# Designing a minibinder for a resolvase HTH domain-containing protein

The target is a resolvase helix-turn-helix (HTH) domain-containing protein from Streptosporangiaceae, or possibly one domain of it.

Target sequence: MAGRRPKIDRVQLGRLVEAGWSVQELAERFGVSESGVLQAKRAAGLSKAMLDHSRAIPWRLRAEHRQSGPATNLRNLSAVAQGRKIPEEKLNTALRWARRLVDGGLDIAYRPEDGFCEITASEDSHIAALLADVRRVVEE

Starting minibinder, 82 residues: SRFSIDGVEDENDFEDAIEDVYEFAEEARRSGSPEAEELYRLIARIRDQFRRGRRRLSPDEVFDLLEGRMRKAIRIAQRLAQ

Co-folded model of the target and the binder:
Amino acid sequence: MAGRRPKIDRVQLGRLVEAGWSVQELAERFGVSESGVLQAKRAAGLSKAMLDHSRAIPWRLRAEHRQSGPATNLRNLSAVAQGRKIPEEKLNTALRWARRLVDGGLDIAYRPEDGFCEITASEDSHIAALLADVRRVVEE
Amino acid sequence: SRFSIDGVEDENDFEDAIEDVYEFAEEARRSGSPEAEELYRLIARIRDQFRRGRRRLSPDEVFDLLEGRMRKAIRIAQRLAQ
Repeated sequence: MAGRRPKIDRVQLGRLVEAGWSVQELAERFGVSESGVLQAKRAAGLSKAMLDHSRAIPWRLRAEHRQSGPATNLRNLSAVAQGRKIPEEKLNTALRWARRLVDGGLDIAYRPEDGFCEITASEDSHIAALLADVRRVVEE
Repeated sequence: SRFSIDGVEDENDFEDAIEDVYEFAEEARRSGSPEAEELYRLIARIRDQFRRGRRRLSPDEVFDLLEGRMRKAIRIAQRLAQ
């Protein structure tokens, strides 16, 4: 137990990832499952730097709602909150939308049957928290 | 090149790339070409795996899992589009 080396050599993993090896190729090379490769890449900090929007969009969206106006605005705010640059026009559109909600005492919520809907804000407003995250990044 | 995933930065970019190849494959299969039919079945499977995978995996894990299959689909699509 103590002192046992990982089945996947992290140095060799890094070289093959940089060389463009797919998860399938890596799984075969190291004799592990694809899930095992994903875990090893995550542990080694080698995962592709894809944005994670789960905090900004904590709902499971139906397919028809994933590219709606609110979903797009939330993703744009989330991207900026995570340090990504986006076109200024897209950021301004998302900020105007979010600020209108906050100024109106409103928040954003989601129901599978209706899509996104505006609700009365609580002290734990989702959109207000997201705006605070964006401001923290933009003002730094 | 008409199809690429090299500029993908988020889940929406990846989904757009999948849908672009899917729409091309739907049109291309109308010719009855066996290679176009192969592309359609491949990209349809990728699309289904993407939709199911995003329920259990992070966006980066979904991309990492499907990247190889998607690059194969793009190679076929580019060959057909010549």

The site includes a target loop running from Ser47 to Ser54, where nonpolar Met50 and Leu51 lie among polar and charged neighbours. Target helices add Gln24, Glu34, Leu38, Lys41, Arg42 and Arg66, and Arg60 sits in a loop. All structures here, and all verdicts on binding, come from computation rather than measurement. Each variant carries one mutation and is compared with the reference, the best design up to that point.

1. Binder Asp10 lies in a loop, and its contacts are unknown because the starting design cannot be placed reliably on the target. Is predicted binding worse or better with Asp10Ser? Better, and this variant becomes the reference. Ser10 rests against target Leu51 and His53. A small neutral side chain may suit this partly nonpolar surface more than a carboxylate, though the uncertain starting pose makes that tentative.

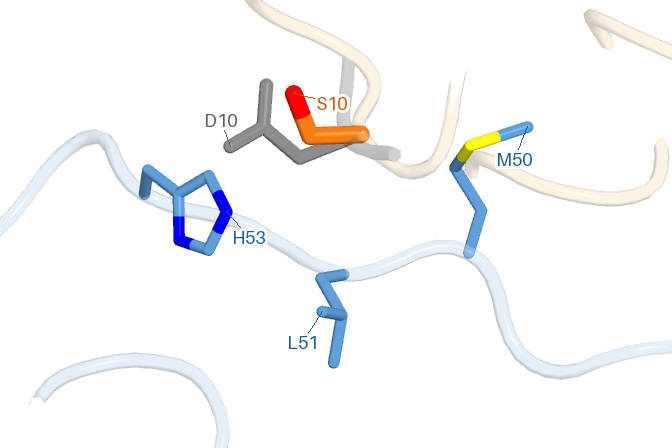
Asp10Ser near target Met50, Leu51 and His53, with the old binder overlaid on the new pose, the old side chain gray, the new one orange and target residues blue. Here and below, any dashes link polar atoms that lie close in one sampled model; the text follows the consensus of the predictions, so the two can differ.

2. Binder Glu61, in helix 3, lies against target Leu38 and forms a salt bridge with Arg42. Would you agree that Glu61Asp makes a better binder than the reference? The prediction agrees, and the mutation is kept. Asp61 holds the same partners, while binder Asp60 gains contact with target Ala49 and a hydrogen bond to the Met50 backbone. The backbone of binder Val8 also bonds to target Lys48. The shorter acid plausibly lets the binder settle closer.

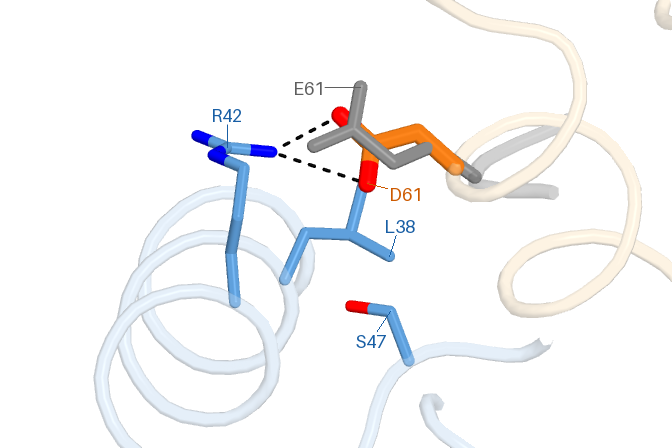
Glu61Asp with target Leu38, Arg42 and Ser47.

3. Binder Arg71, further along helix 3, has no consistent contact with the target. Which better describes the Arg71Pro variant, a stronger binder than the reference or a weaker one? A far weaker one, by prediction. Proline finds no steady partner either, but the interface shifts: new contacts form with target Met50, Arg84 and Lys90, while binder Val8, Ser10 and Pro59 lose theirs with Lys48, Leu51 and Met50. Proline lacks the amide hydrogen a helix relies on, so it probably distorts helix 3.

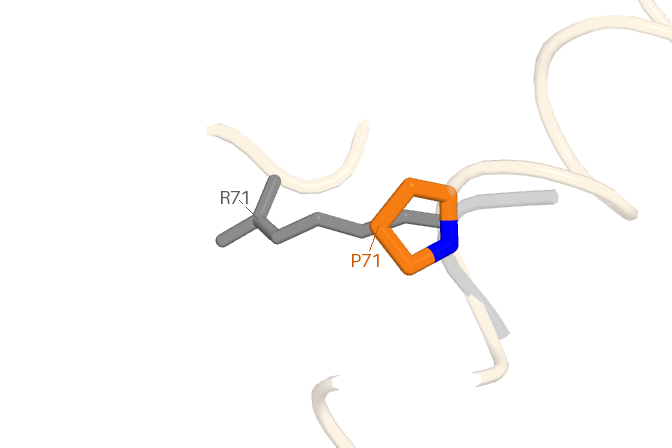
Arg71Pro, with the old binder overlaid on the new pose and no target residue near enough to draw.

4. In the binder's loop, Glu9 makes a backbone-to-backbone hydrogen bond with target Leu51. Does Glu9Arg make binding worse or better? Far worse, the calculation says. Arg9 lies against target His53 and Arg75, and the backbone bond is gone. Binder Ser10 leaves Leu51, and binder Val8 and Phe63 leave Lys48, although Asp64 picks up target Leu38. The long, positive side chain seems to pull the loop out of register.

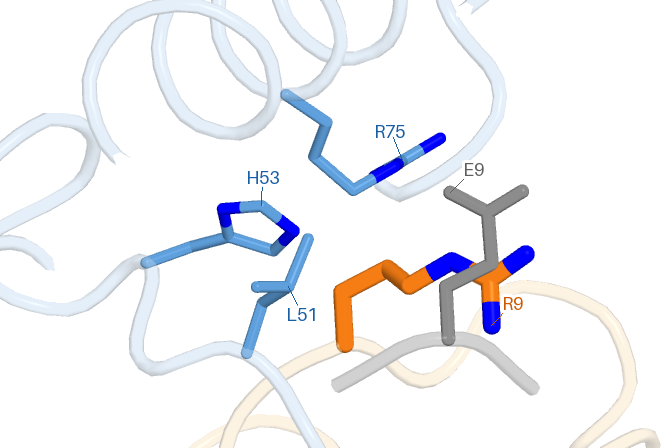
Glu9Arg with target Leu51, His53 and Arg75.

5. Binder Arg69, in helix 3, forms a salt bridge with target Glu34. Suppose someone says Arg69Asn improves on the reference: do you agree? The prediction disagrees; it binds worse. Asn69 only grazes target Gln24. The missing salt bridge is a tempting explanation, but one substitution cannot establish that this position needs a positive charge.

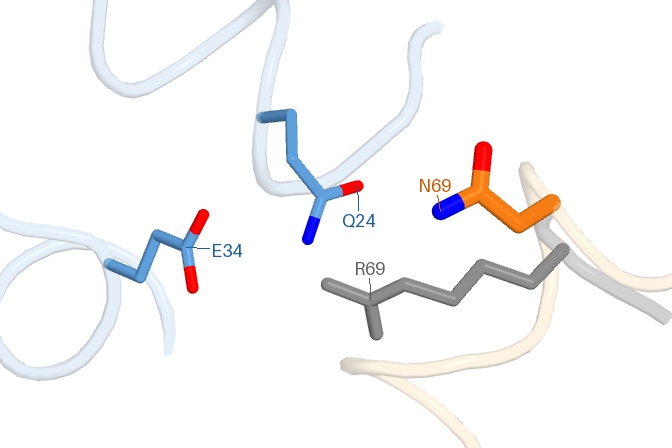
Arg69Asn with target Gln24 and Glu34.

6. Binder Pro59, early in helix 3, sits against target Met50. Is the Pro59Met variant a stronger or a weaker binder than the reference? It is predicted to be weaker. Methionine touches the same target residue, so the contacts do not explain the result. Perhaps proline's rigidity helps shape the beginning of the helix.

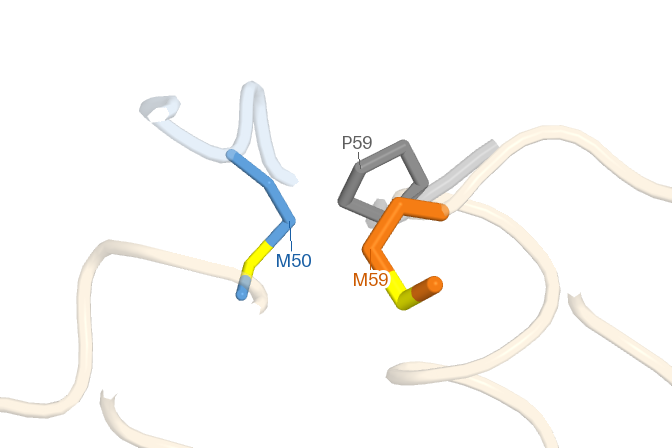
Pro59Met with target Met50.

7. Binder Glu11, in helix 1, just brushes target Met50 and Leu51. Is binding worse or better with Glu11Ile? It is computed to be far better, and this variant is the new reference. Ile11 pairs its backbone with that of target Leu51 and leans on Asp52. Binder Asn12 and Arg54 gain hydrogen bonds to target Ser54, and Arg54, from helix 2, forms a salt bridge with Asp52. Some packing by binder Ser10, Pro59 and Asp60 is given up. Replacing an acid near Asp52 with a branched, nonpolar side chain probably helps the backbones meet.

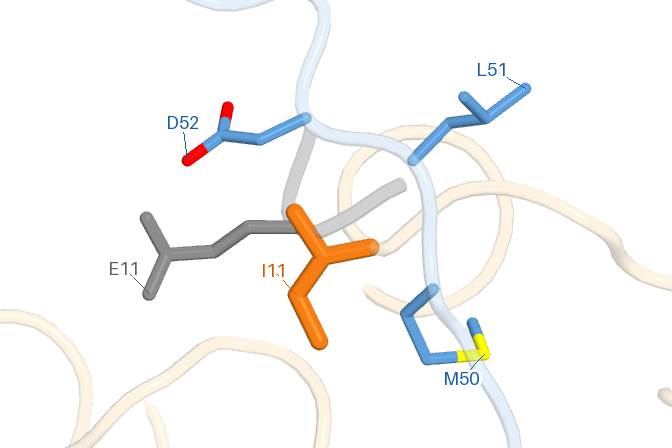
Glu11Ile with target Met50, Leu51 and Asp52.

8. Binder Ile11 now engages target Leu51 and Asp52. Would you agree that Ile11Thr, which keeps the branching and adds a hydroxyl, binds better? The prediction says no; it binds worse. Thr11 retains the backbone pairing and adds a hydrogen bond to the Leu51 backbone. The earlier packing returns, but binder Asn12 and Arg54 lose target Ser54, and binder Asp60 loses Ala49. A nonpolar side chain here apparently supports the surrounding network better.

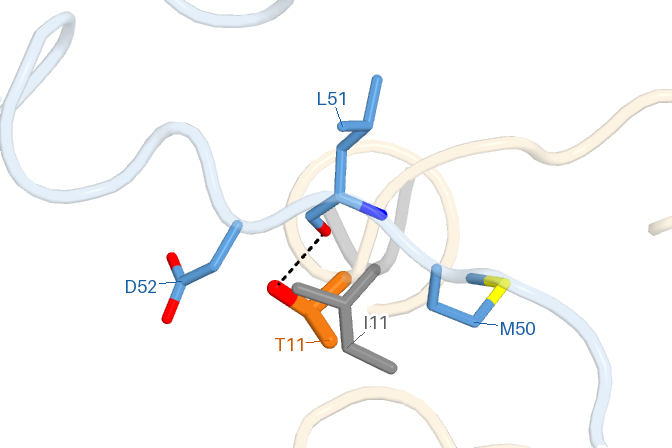
Ile11Thr with target Met50, Leu51 and Asp52.

9. Binder Asp16, in helix 1, lies against target Arg66 in a salt bridge. Which describes the Asp16Glu variant, stronger or weaker? Neither; its predicted binding is about equivalent, so the reference stands. Glu16 engages Arg66 in the same way, though binder Glu19 stops packing against target Arg60 and binder Asp20 loses its bridge to Arg66. The flexible arginine may accommodate either length of acid.

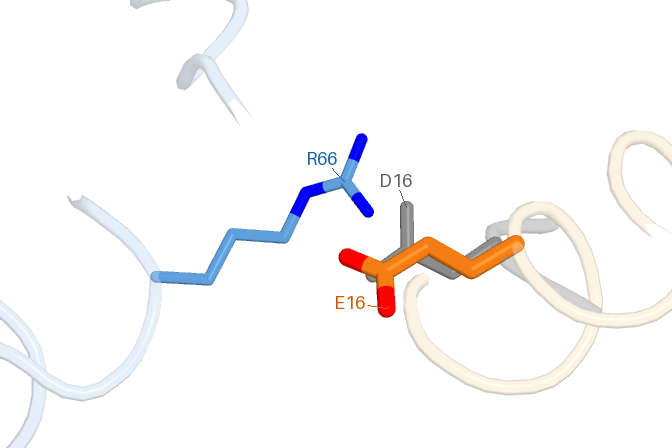
Asp16Glu with target Arg66.

10. Binder Asn12, in helix 1, rests on target His53 and hydrogen-bonds to its backbone and to Ser54. Is binding worse or better with Asn12His? Far worse, as modelled. His12 still touches His53, but the hydrogen bonds disappear. The bulkier ring probably cannot put a donor and an acceptor where the small amide does.

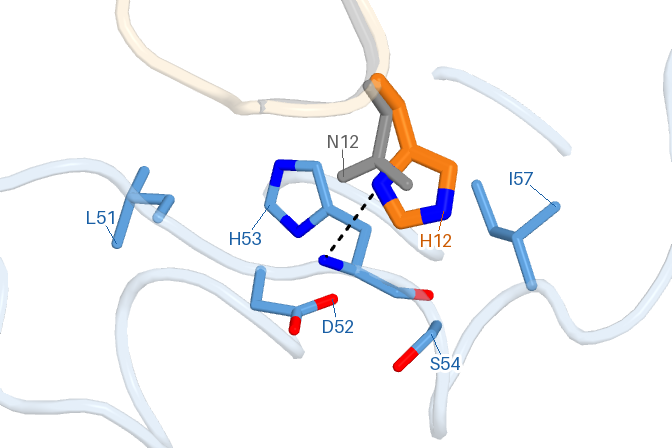
Asn12His with target Leu51, Asp52, His53, Ser54 and Ile57.

11. In the current reference, binder Arg69 touches target Gln24 as well as pairing with Glu34. Do you agree or disagree that Arg69Glu makes a better binder? The prediction disagrees; it is about equal, and arginine stays. Glu69 merely skims Gln24, while binder Glu9 gains a salt bridge to target Arg84 and binder Glu19 loses its packing against Arg60. Since even reversing the charge costs little, the Glu34 bridge looks dispensable in this reference.

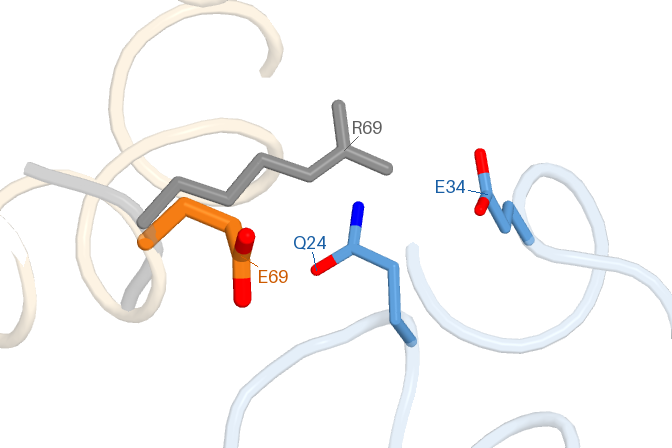
Arg69Glu with target Gln24 and Glu34.

12. Asp16Gln removes the charge with which binder Asp16 pairs with target Arg66. Is this variant stronger or weaker than the reference? Neither; it is expected to bind about equally and is not kept. Gln16 hydrogen-bonds to Arg66, binder Asp60 gains contact with target Lys48, and binder Glu19 and Asp20 lose the same contacts as with Asp16Glu. A polar partner for Arg66 appears to be enough.

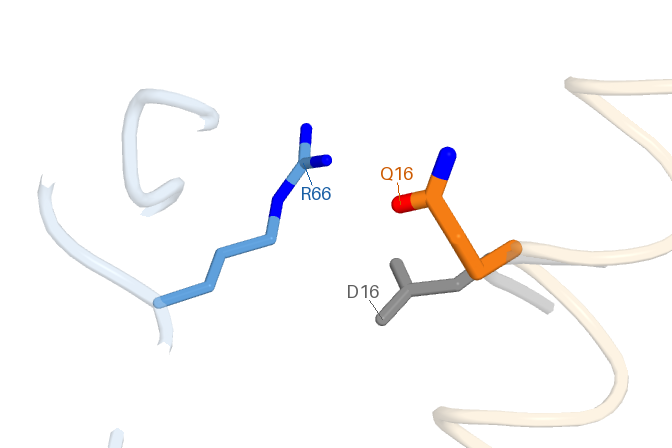
Asp16Gln with target Arg66.

13. Binder Asp64, in helix 3, forms a salt bridge with target Lys41. Does binding get worse or better with Asp64Ile? Worse, according to the prediction. Ile64 has no lasting target contact, and binder Asp61, Phe63 and Leu65 lose their holds on target Leu38, Lys48 and Gln24, respectively. The salt bridge likely helps seat this whole stretch of helix.

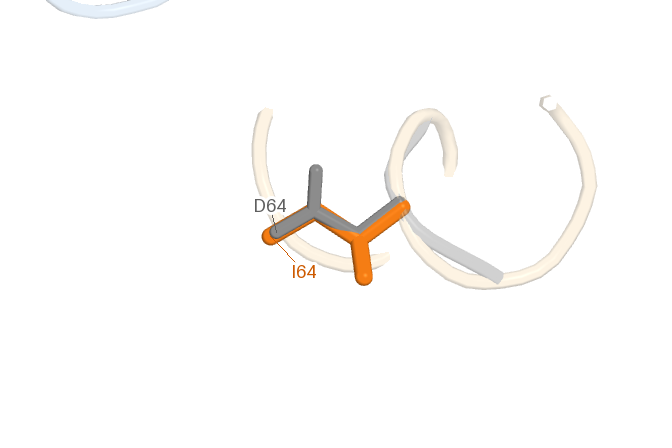
Asp64Ile, with the old binder overlaid on the new pose and no target residue near enough to draw.

14. Arg69Asp puts a short acid where the binder's arginine reaches target Gln24 and Glu34. Would you agree that it binds better? The calculation does not; it is about equal, and the reference is unchanged. Asp69 keeps no steady hold on the target, while binder Asp64 gains a hydrogen bond to target Ser47. With both acids tolerated, the lost bridge alone hardly explains Arg69Asn, although that mutation belongs to an earlier reference.

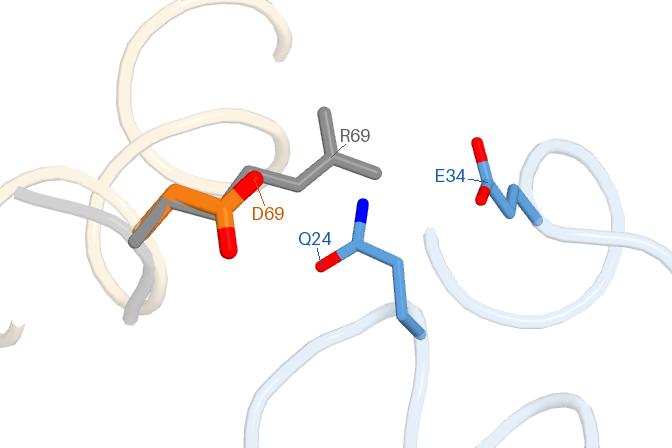
Arg69Asp with target Gln24 and Glu34.

15. Binder Val8, in the loop, makes only glancing contact with target Met50. Which fits the Val8Tyr variant, a stronger binder or a weaker one? A weaker one, in the prediction. Tyr8 makes a backbone hydrogen bond to target Lys48, so the contacts offer no clear cause. The large ring may be awkward for the loop to accommodate.

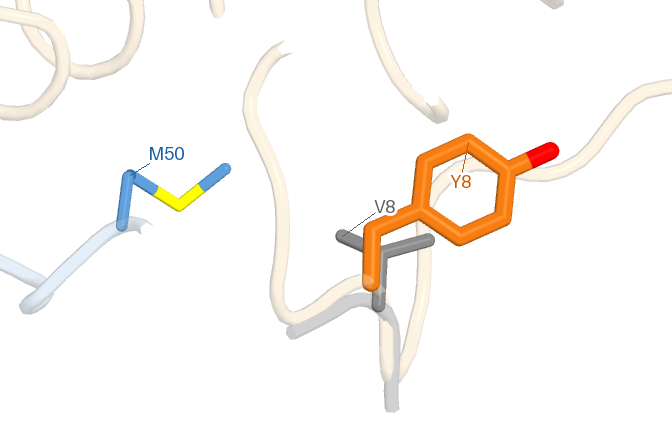
Val8Tyr with target Met50.

16. Ile11Val trims a carbon from the binder residue that pairs with target Leu51 and leans on Asp52. Is predicted binding worse or better? Neither; it is essentially unchanged, and isoleucine stays. Val11 preserves those contacts, and binder Pro59 regains target Met50. Valine and threonine are similar in shape, which suggests that polarity rather than size is threonine's drawback.

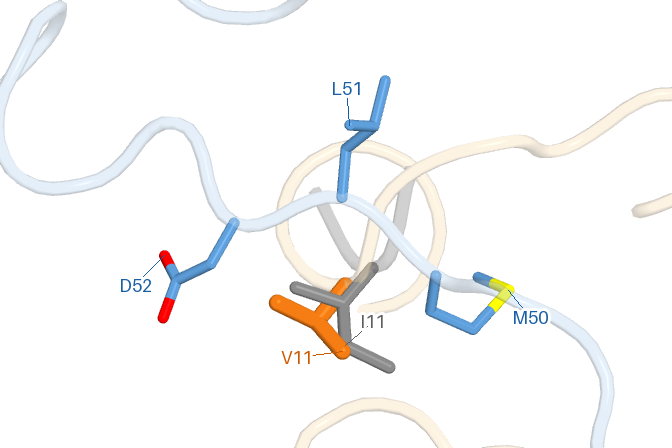
Ile11Val with target Met50, Leu51 and Asp52.

The best design overall is variant 7, which combines Asp10Ser, Glu61Asp and Glu11Ile and is predicted to bind far better than the start.

Final sequence: SRFSIDGVESINDFEDAIEDVYEFAEEARRSGSPEAEELYRLIARIRDQFRRGRRRLSPDDVFDLLEGRMRKAIRIAQRLAQ

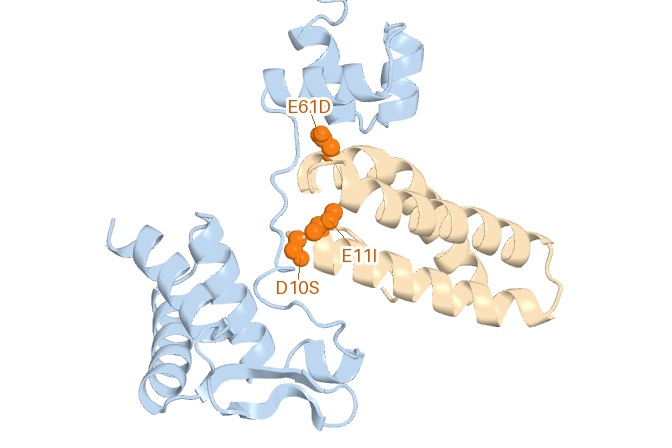
The final complex, with the target pale blue, the binder pale orange and the side chains that differ from the start as orange spheres.

What, then, does this target want? The predictions favor a close fit between binder positions 9 to 12 and the target loop from Leu51 to Ser54. That means Glu9 with its backbone paired to Leu51, a small neutral serine at 10, nonpolar isoleucine or valine at 11, and asparagine at 12 to hydrogen-bond with His53 and Ser54. Binder Arg54 supports this patch in the model, though it is not itself varied.

Along binder helix 3, the predictions favor proline at 59 and aspartates at 61 and 64, the acids facing target Arg42 and Lys41. Binder position 16 is more forgiving, accepting aspartate, glutamate or glutamine opposite Arg66. Position 69 accepts arginine or either acid, although asparagine fares worse in an earlier reference.

The predictions argue against proline within the binder's helix at 71, arginine at 9 and histidine at 12 most of all. They also disfavor tyrosine at 8, glutamate or threonine at 11, methionine at 59, and trading the acid at 64 for nonpolar isoleucine.